The target is a putative endonuclease from Methylacidiphilum.

Target sequence: MGRIFLLPLLGLLPLKQDPLNAQLWVEKRAAKLAASFLRKIGFVILLRNITIEGYKLDLVCREKQSLVFVVVKSGYAATCEEWQMRIDQKEKSRLIAAAYGYLRLLKKASVPFRFDTVEILFLEKSFPKIMHTRNVFGREIYAKEL

Starting minibinder sequence: VNFFDDDVIDMNEAQAKLKKKGFSEKEAKIFVQAFSLFRLSIDGSEDSKKKVKEVTKKLSDKSLAAIKKVLFD

Modelled complex:
Amino acid sequence: MGRIFLLPLLGLLPLKQDPLNAQLWVEKRAAKLAASFLRKIGFVILLRNITIEGYKLDLVCREKQSLVFVVVKSGYAATCEEWQMRIDQKEKSRLIAAAYGYLRLLKKASVPFRFDTVEILFLEKSFPKIMHTRNVFGREIYAKEL
Amino acid sequence: VNFFDDDVIDMNEAQAKLKKKGFSEKEAKIFVQAFSLFRLSIDGSEDSKKKVKEVTKKLSDKSLAAIKKVLFD
């Protein structure tokens, strides 16, 4: 079951020899694919992989005048229907706290911001599927999570 | 404009690289702040440029040049 998720590019990696190293390679590739996709639809990619107050922000972007924090999720599945990604309330609260920490670092209190997700699904014998969802939190998660 | 040739800078790796080269935690944090402001200032506004200058003054010209060499050369 886990081996049906082989791409031509991933077939060049020694996945059977070092699964953890292969997983890290896949995660880095997913971040690059997400950034490339977002640039094509008009995002400016500011940075990636920044840790604020113990929580990682995957991509920090700008779309026009909005600051957009993009959570990148990736994985393997035999079909799109078998893939499920969730961000629970605890993770949401930590992401929001990290976003405010980033704004404090920049000394910018009033920049509009939102969270998007980009899911990179690696499928056997096809190109990765990229799914972008805008404004996934809708409303801000408040204080006690900090 | 494509400053990164299809790659984006990895901030945790950049900070780790600076620490390995002997820069202080404070210097690494100032770099993160300055670089983040620089990326936001790409619109070219005078307010954004002024903020970048204010933050970069916290680093000596020697330190800033050395940081740039470590991360971008």
């Amino acid at each position: 079951m886990g081996r049906i998720f082989l791409l031509p590019l991933l077939g060049l990696l020694p996945l059977k020899q070092d699964p953890l190293n292969a997983q890290l390679w896949v995660e880095k590739r997913a971040a690059k694919l997400a950034a490339s996709f977002l640039r094509k639809i008009g995002f400016v990619i500011l940075l990636r992989n920044i840790t604020i107050e113990g929580y990682k922000l995957d991509l920090v972007c700008r779309e026009k005048q909005s600051l957009v924090f993009v959570v990148v999720k990736s994985g393997y599945a035999a079909t799109c229907e078998e893939w499920q990604m969730r961000i629970d309330q605890k993770e949401k609260s930590r992401l929001i706290a990290a976003a405010y920490g980033y704004l404090r670092l920049l000394k910018k209190a009033s920049v509009p911001f939102r969270f998007d997700t980009v899911e990179i699904l690696f499928l056997e014998k096809s190109f990765p599927k990229i799914m972008h969802t805008r404004n996934v939190f809708g409303r801000e998660i408040y204080a006690k999570e900090l | 404009v494509n400053f990164f040739d299809d790659d984006v800078i990895d901030m945790n790796e950049a900070q780790a690289k600076l620490k390995k080269k002997g820069f202080s935690e404070k210097e690494a944090k100032i770099f993160v702040q300055a670089f983040s402001l620089f990326r936001l200032s790409i619109d070219g506004s005078e307010d954004s440029k002024k903020k970048v200058k204010e933050v970069t003054k916290k680093l000596s010209d020697k330190s800033l040049a050395a940081i740039k060499k470590v991360l971008f050369d």

All structures and binding outcomes described here are computed predictions, and none has been measured.

The first mutant has serine in place of Asp10, a binder loop residue that forms a salt bridge with target Arg48 and a hydrogen bond with target Asn49. Predicted affinity is essentially unchanged, and the starting design remains the parent sequence. Ser10 keeps the hydrogen bond but gives up the salt bridge. Nearby, binder Asp7 pairs with target Arg39, and binder Val8 takes over from Ile9 in hydrogen bonding to target Arg48, so adjustments along the loop may offset the loss.

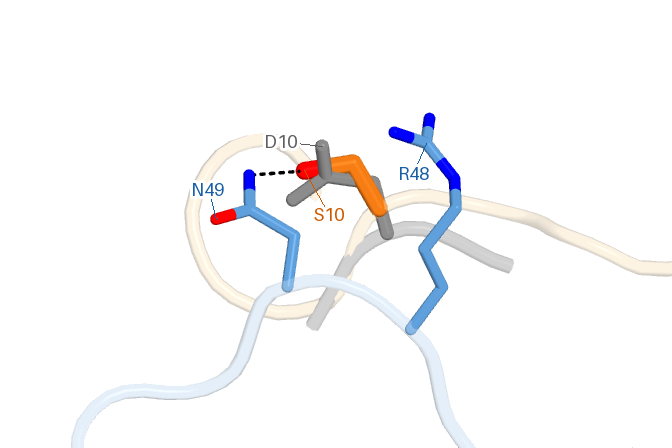
Serine (new side chain, orange) in place of binder Asp10 (old side chain, gray), with target Arg48 and Asn49 (blue). Here and below, any dashes link polar atoms that lie close in one sampled model; the text counts only contacts that most of the models share.

In the binder's second helix, methionine is tested in place of Gln33, which lies against target Leu105 and hydrogen bonds to its backbone. The substitution is predicted to weaken binding and is dropped. The mutant cannot be placed reliably on the target, so its contacts are unknown. A polar tip may suit this position, next to accessible target backbone, better than a nonpolar one.

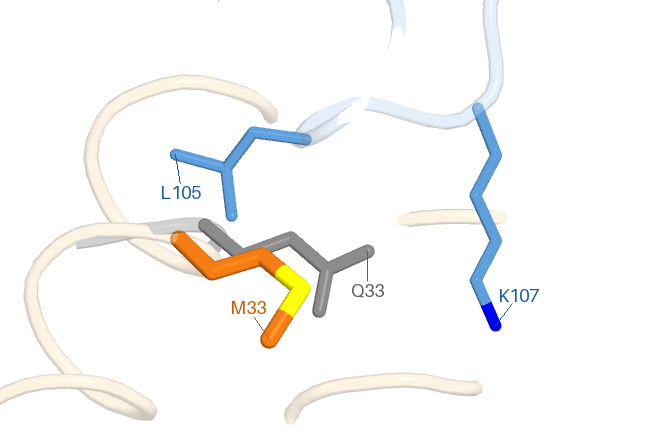
Methionine in place of binder Gln33, with target Leu105 and Lys107.

Farther along that helix, methionine goes in place of Leu40, which contacts target Leu46 and Lys108. Predicted affinity increases, and Met40 enters the parent sequence. The new side chain rests against target Leu67 and Leu106. Unbranched and more flexible than leucine, methionine probably fits more easily among these hydrophobic residues.

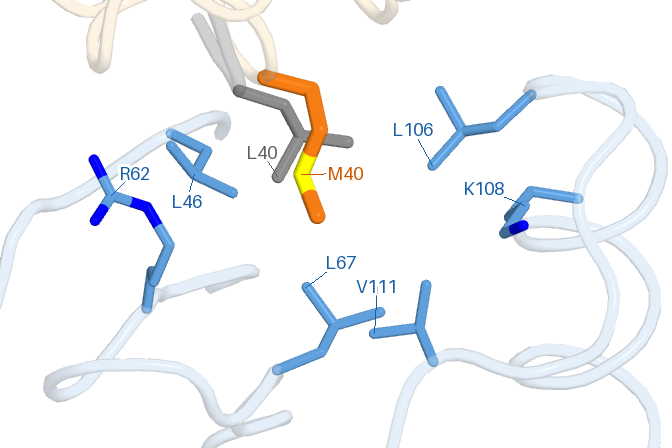
Methionine in place of binder Leu40, with target Leu46, Arg62, Leu67, Leu106, Lys108 and Val111.

The next mutant carries arginine in place of Gln33, which still touches target Leu105 and bonds to its backbone. The modelled interaction gets stronger, and Arg33 is carried forward. It stretches along target Leu105, Leu106 and Lys107, while binder Lys29 and Val32 also meet Leu105, although binder Leu37 and Met40 lose contact with Leu106. Arginine offers a long nonpolar stem ending in a polar group, and its wider coverage seems to outweigh the nearby positive charge of Lys107.

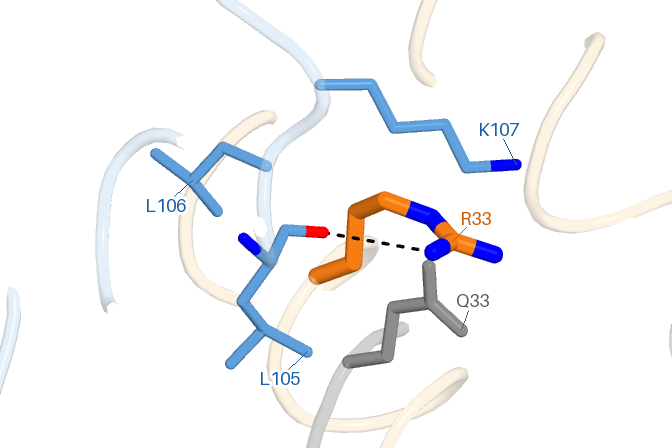
Arginine in place of binder Gln33, with target Leu105, Leu106 and Lys107.

Two substitutions in the second helix come together: leucine in place of Ser36 and glutamate in place of Leu37. Ser36 hydrogen bonds to target Tyr102 and touches target Leu106, whereas Leu37 only grazes target Lys108. Predicted affinity decreases sharply, and both are discarded. No dependable arrangement of the complex emerges. Leucine cannot supply the serine's hydrogen bond and may crowd the site, and glutamate brings a charge near hydrophobic surface, but their effects cannot be separated.

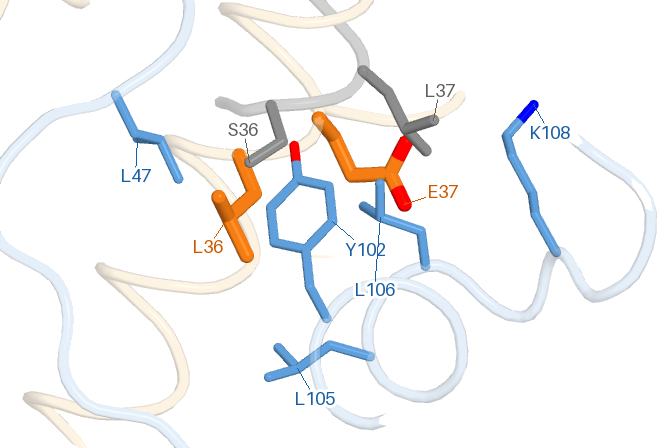
Leucine and glutamate in place of binder Ser36 and Leu37, with target Leu47, Tyr102, Leu105, Leu106 and Lys108.

Near the binder's N-terminus, arginine is put in place of Phe4, a loop residue with no lasting target contact. Predicted affinity is lower, so the parent sequence keeps Phe4. Arg4 does not engage the target either. Elsewhere, binder Val8 and Ile9 lose target Leu47 and binder Lys29 loses target Leu105, while other residues of the second helix gain contacts. An indirect effect on the loop is possible, but the contacts give no clear explanation.

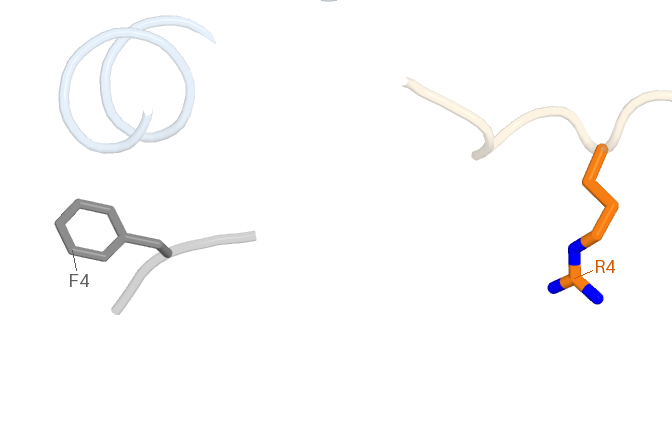
Arginine in place of binder Phe4, with the old binder overlaid on the new pose and no target residue near enough to draw.

Another mutant combines tyrosine in place of Phe35 with phenylalanine in place of Leu37. These second-helix residues make only glancing contact with target Leu46 and Lys108, respectively. The modelled interaction is about as strong as before, and neither substitution is kept. Tyr35 stays at the margin of Leu46. Phe37 lies against target Leu106 and Lys108, but binder Ser36 loses its contact with Leu106, suggesting an exchange of contacts with little net benefit.

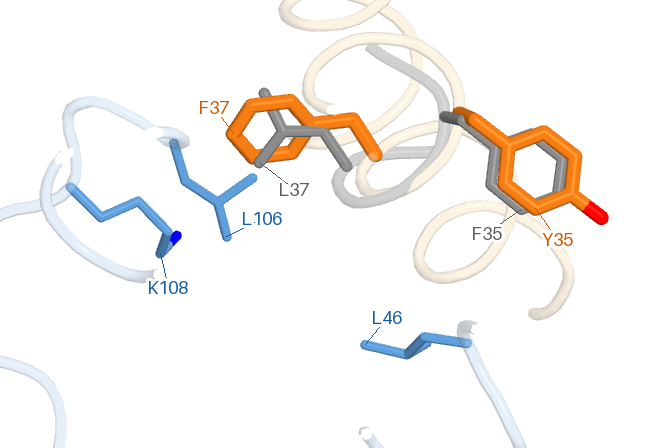
Tyrosine and phenylalanine in place of binder Phe35 and Leu37, with target Leu46, Leu106 and Lys108.

Proline is then introduced in place of Ile9, a loop residue that touches target Leu47 and shares a backbone hydrogen bond with target Arg48. This is predicted to weaken binding, and Ile9 stays. Pro9 only brushes Arg48, and binder Lys29 and Val32 part from target Leu105, although some contacts form elsewhere. Proline has a constrained backbone and no amide hydrogen, which probably makes it a poor partner for the target strand.

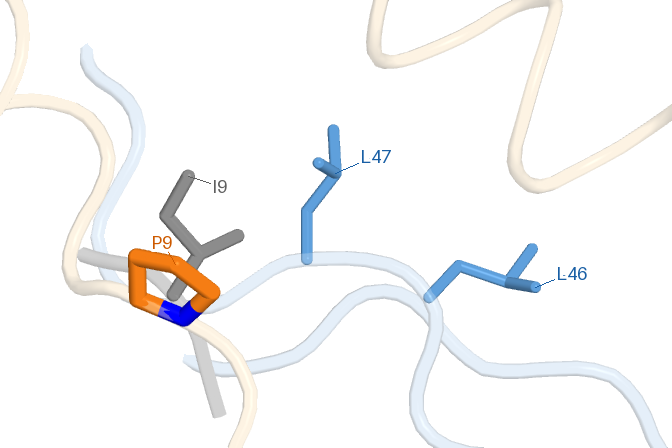
Proline in place of binder Ile9, with target Leu46 and Leu47.

Two charges are reversed in one mutant, with lysine in place of Asp5 and glutamate in place of Lys51. Asp5, in the N-terminal loop, has no persistent target contact, while Lys51, in the third helix, sits near the like charge of target Lys108. Predicted affinity is higher, and both substitutions join the parent sequence. Glu51 forms a salt bridge with Lys108, whereas Lys5 finds no regular partner. Hydrogen bonds also appear between binder Arg33 and the backbone of target Leu106, and between the backbone of binder Ile42 and target Arg62. Turning repulsion into attraction is a plausible cause, though this mutant isolates neither substitution.

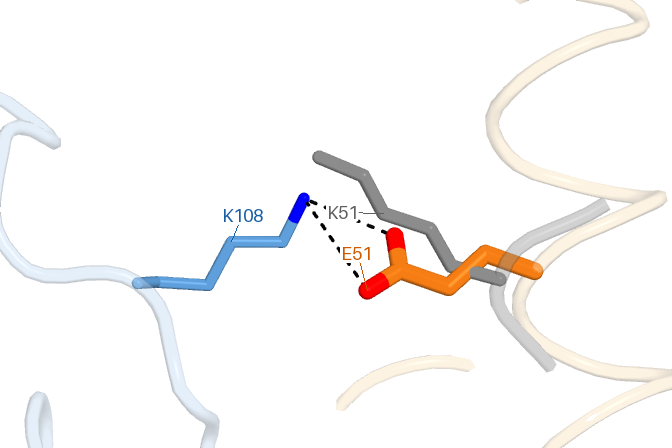
Glutamate in place of binder Lys51, with target Lys108.

In the first helix, histidine is tested in place of Asn12. The asparagine nestles against target Asn49 and Ile50 and hydrogen bonds to the backbones and side chains of target Asn49 and Thr51. The modelled interaction gets much weaker, and the substitution is rejected. His12 retains only the backbone-to-backbone bond with Asn49. Its bulkier ring probably cannot reproduce the geometry of the asparagine amide, which donates and accepts hydrogen bonds in a small space.

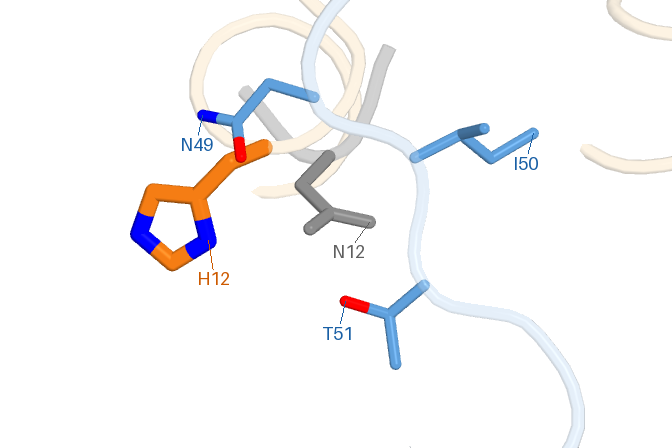
Histidine in place of binder Asn12, with target Asn49, Ile50 and Thr51.

Glutamate in place of Asp7 lengthens an acidic loop residue that just reaches target Arg39. Predicted affinity stays about level, and the parent sequence is retained. Glu7 makes no consistent target contact, and binder Ile9 slips away from target Leu47. The marginal contact at position 7 appears to contribute little.

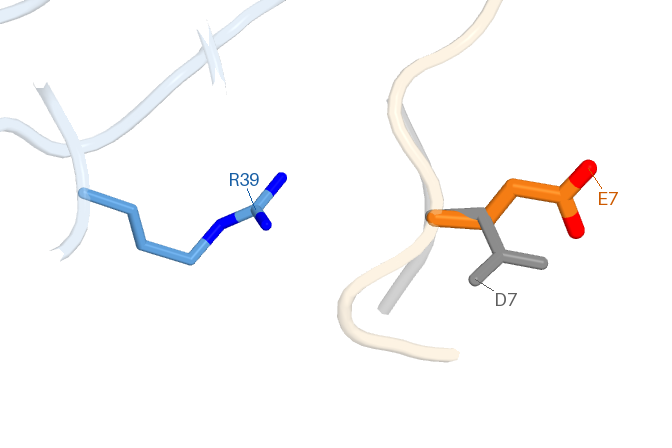
Glutamate in place of binder Asp7, with target Arg39.

The following mutant has tryptophan in place of Lys29, a second-helix residue that leans on target Leu105. There is no clear change in predicted affinity, so Lys29 remains. Trp29 keeps that contact and extends to target Ile50 and Ile52, while binder Arg33 loses its hydrogen bond to the backbone of target Leu106. The added hydrophobic contact may be balanced by that loss.

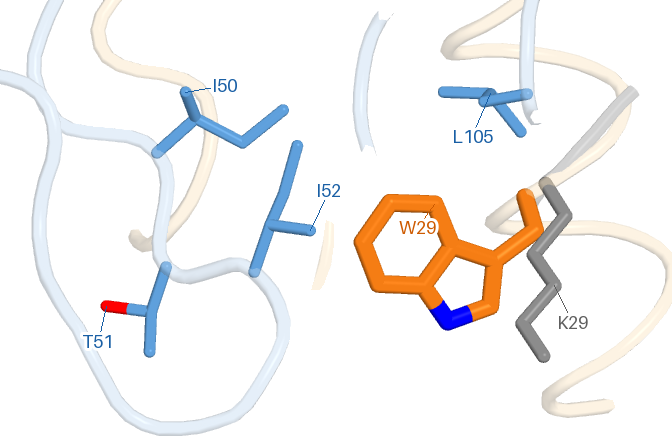
Tryptophan in place of binder Lys29, with target Ile50, Thr51, Ile52 and Leu105.

Phenylalanine in place of Leu37 is tested again, now with lysine in place of Ser48. In this parent sequence Leu37 rests against target Lys108, and Ser48, in the third helix, has no stable target partner. Predicted affinity decreases, and the pair is set aside. Phe37 again meets target Leu106 and Lys108, and Lys48 remains unengaged. Across the interface, binder Ile9 loses target Leu47 and its backbone bond with target Arg48, and binder Asn12 loses a hydrogen bond to target Asn49. The earlier Phe37 mutant was neutral, which casts suspicion on Lys48, but neither substitution is tested alone.

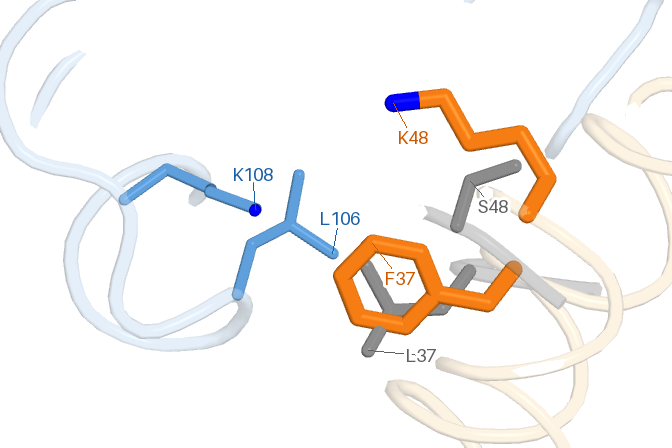
Phenylalanine and lysine in place of binder Leu37 and Ser48, with target Leu106 and Lys108.

Isoleucine in place of Val8 enlarges a loop side chain that lies over target Ile45, Leu47 and Arg48. The modelled interaction is of similar strength, and Val8 is kept. Ile8 preserves those contacts and also reaches target Arg39. Valine apparently already covers the useful part of this surface.

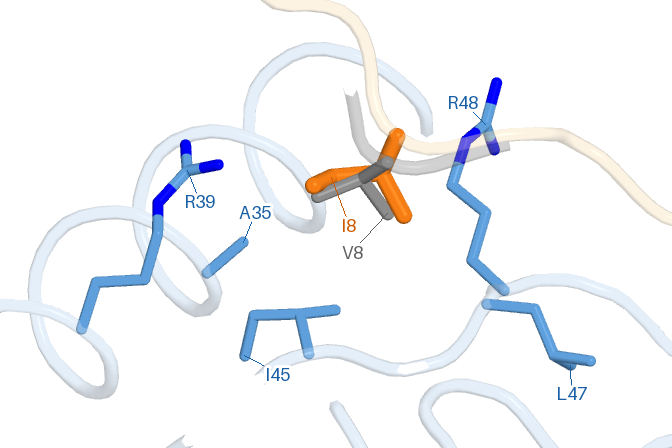
Isoleucine in place of binder Val8, with target Ala35, Arg39, Ile45, Leu47 and Arg48.

Threonine is put in place of Asn12, the first-helix residue that bonds to target Asn49 and Thr51 and touches target Ile50. Predicted affinity is far lower, and the parent sequence stands. Thr12 hydrogen bonds only to the backbone of Asn49, leaving Thr51 behind. Since a small polar residue and the larger histidine both fare poorly, the site seems to depend on the particular reach and bonding pattern of asparagine.

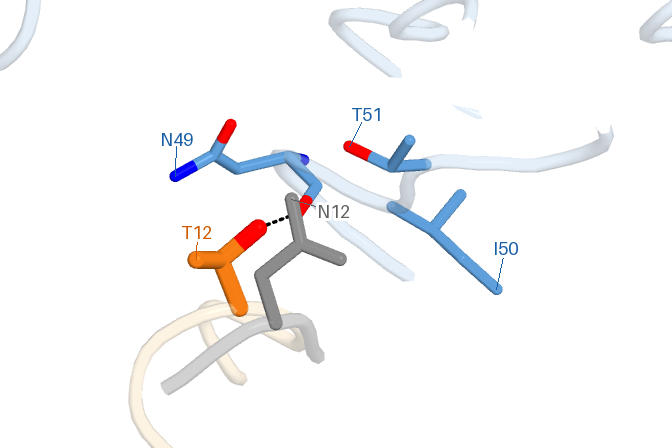
Threonine in place of binder Asn12, with target Asn49, Ile50 and Thr51.

Leucine in place of Asp10 puts a nonpolar side chain at the loop position that pairs with target Arg48 and hydrogen bonds to target Asn49. Predicted affinity hardly moves, and Asp10 is retained. Leu10 touches both residues without either polar interaction, and binder Asp7 again forms a salt bridge with target Arg39. Together with the serine mutant, this suggests that the charge at position 10 is dispensable, perhaps because Asp7 compensates.

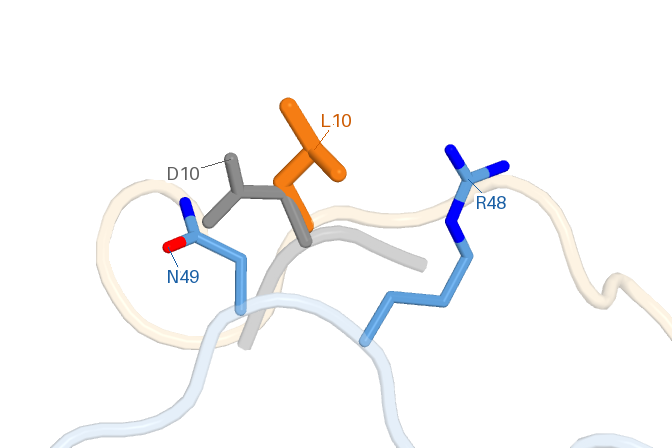
Leucine in place of binder Asp10, with target Arg48 and Asn49.

In the third helix, arginine goes in place of Glu51, the salt-bridge partner of target Lys108. The substitution is predicted to weaken binding and is not adopted. Arg51 merely skims target Leu106 and Lys107, and the salt bridge disappears. Also lost are the hydrogen bonds from binder Arg33 and Ile42 to the target, and the contact of binder Met40 with target Leu67. This single substitution supports the inference that a negative charge suits position 51 better than a positive one.

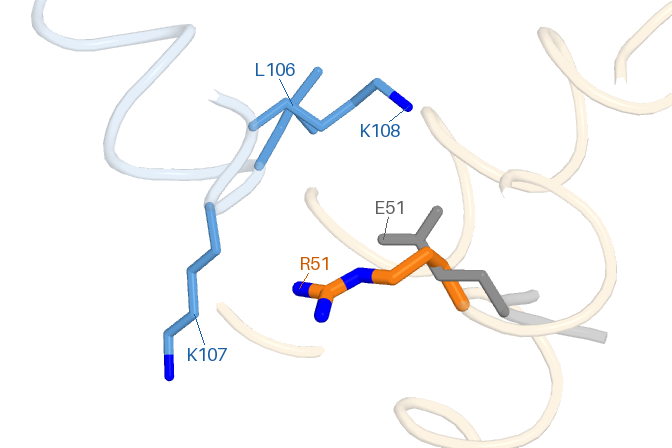
Arginine in place of binder Glu51, with target Leu106, Lys107 and Lys108.

The best design overall has lysine in place of Asp5, arginine in place of Gln33, methionine in place of Leu40 and glutamate in place of Lys51. Its predicted affinity is far higher than that of the starting design, and its interface is modelled with confidence.

Final sequence: VNFFKDDVIDMNEAQAKLKKKGFSEKEAKIFVRAFSLFRMSIDGSEDSKKEVKEVTKKLSDKSLAAIKKVLFD

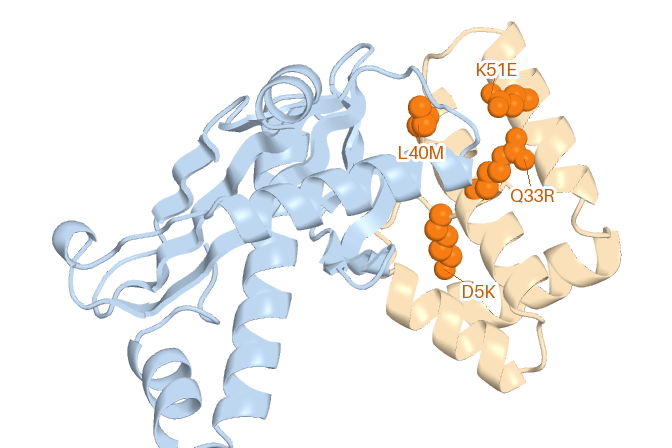
The whole final complex, with the target in pale blue, the binder in pale orange and the side chains that differ from the start as orange spheres.

The predictions favor a binder that pairs its backbone at positions 9, 11 and 12 with target Arg48 and Asn49, and that keeps asparagine at position 12 to bond with target Asn49 and Thr51. Hydrophobic side chains at binder positions 8, 9 and 11 cover target Ile45, Leu47 and Ile50. On the second helix, the predictions favor arginine at position 33 along target Leu105 to Lys107, and flexible, hydrophobic methionine at position 40 against target Leu46 and Leu67. Small, polar serine probably suits position 36 beside target Tyr102, and an acidic residue is favored at position 51 opposite target Lys108.

Binder positions 7, 8, 10 and 29 tolerate the substitutions tested, but added contacts there bring no clear predicted gain. The predictions argue against histidine or threonine at position 12, proline at 9, methionine at 33, and arginine at 4 or 51. They also disfavor binder Leu36 with Glu37, and Phe37 with Lys48, although these can be judged only as pairs.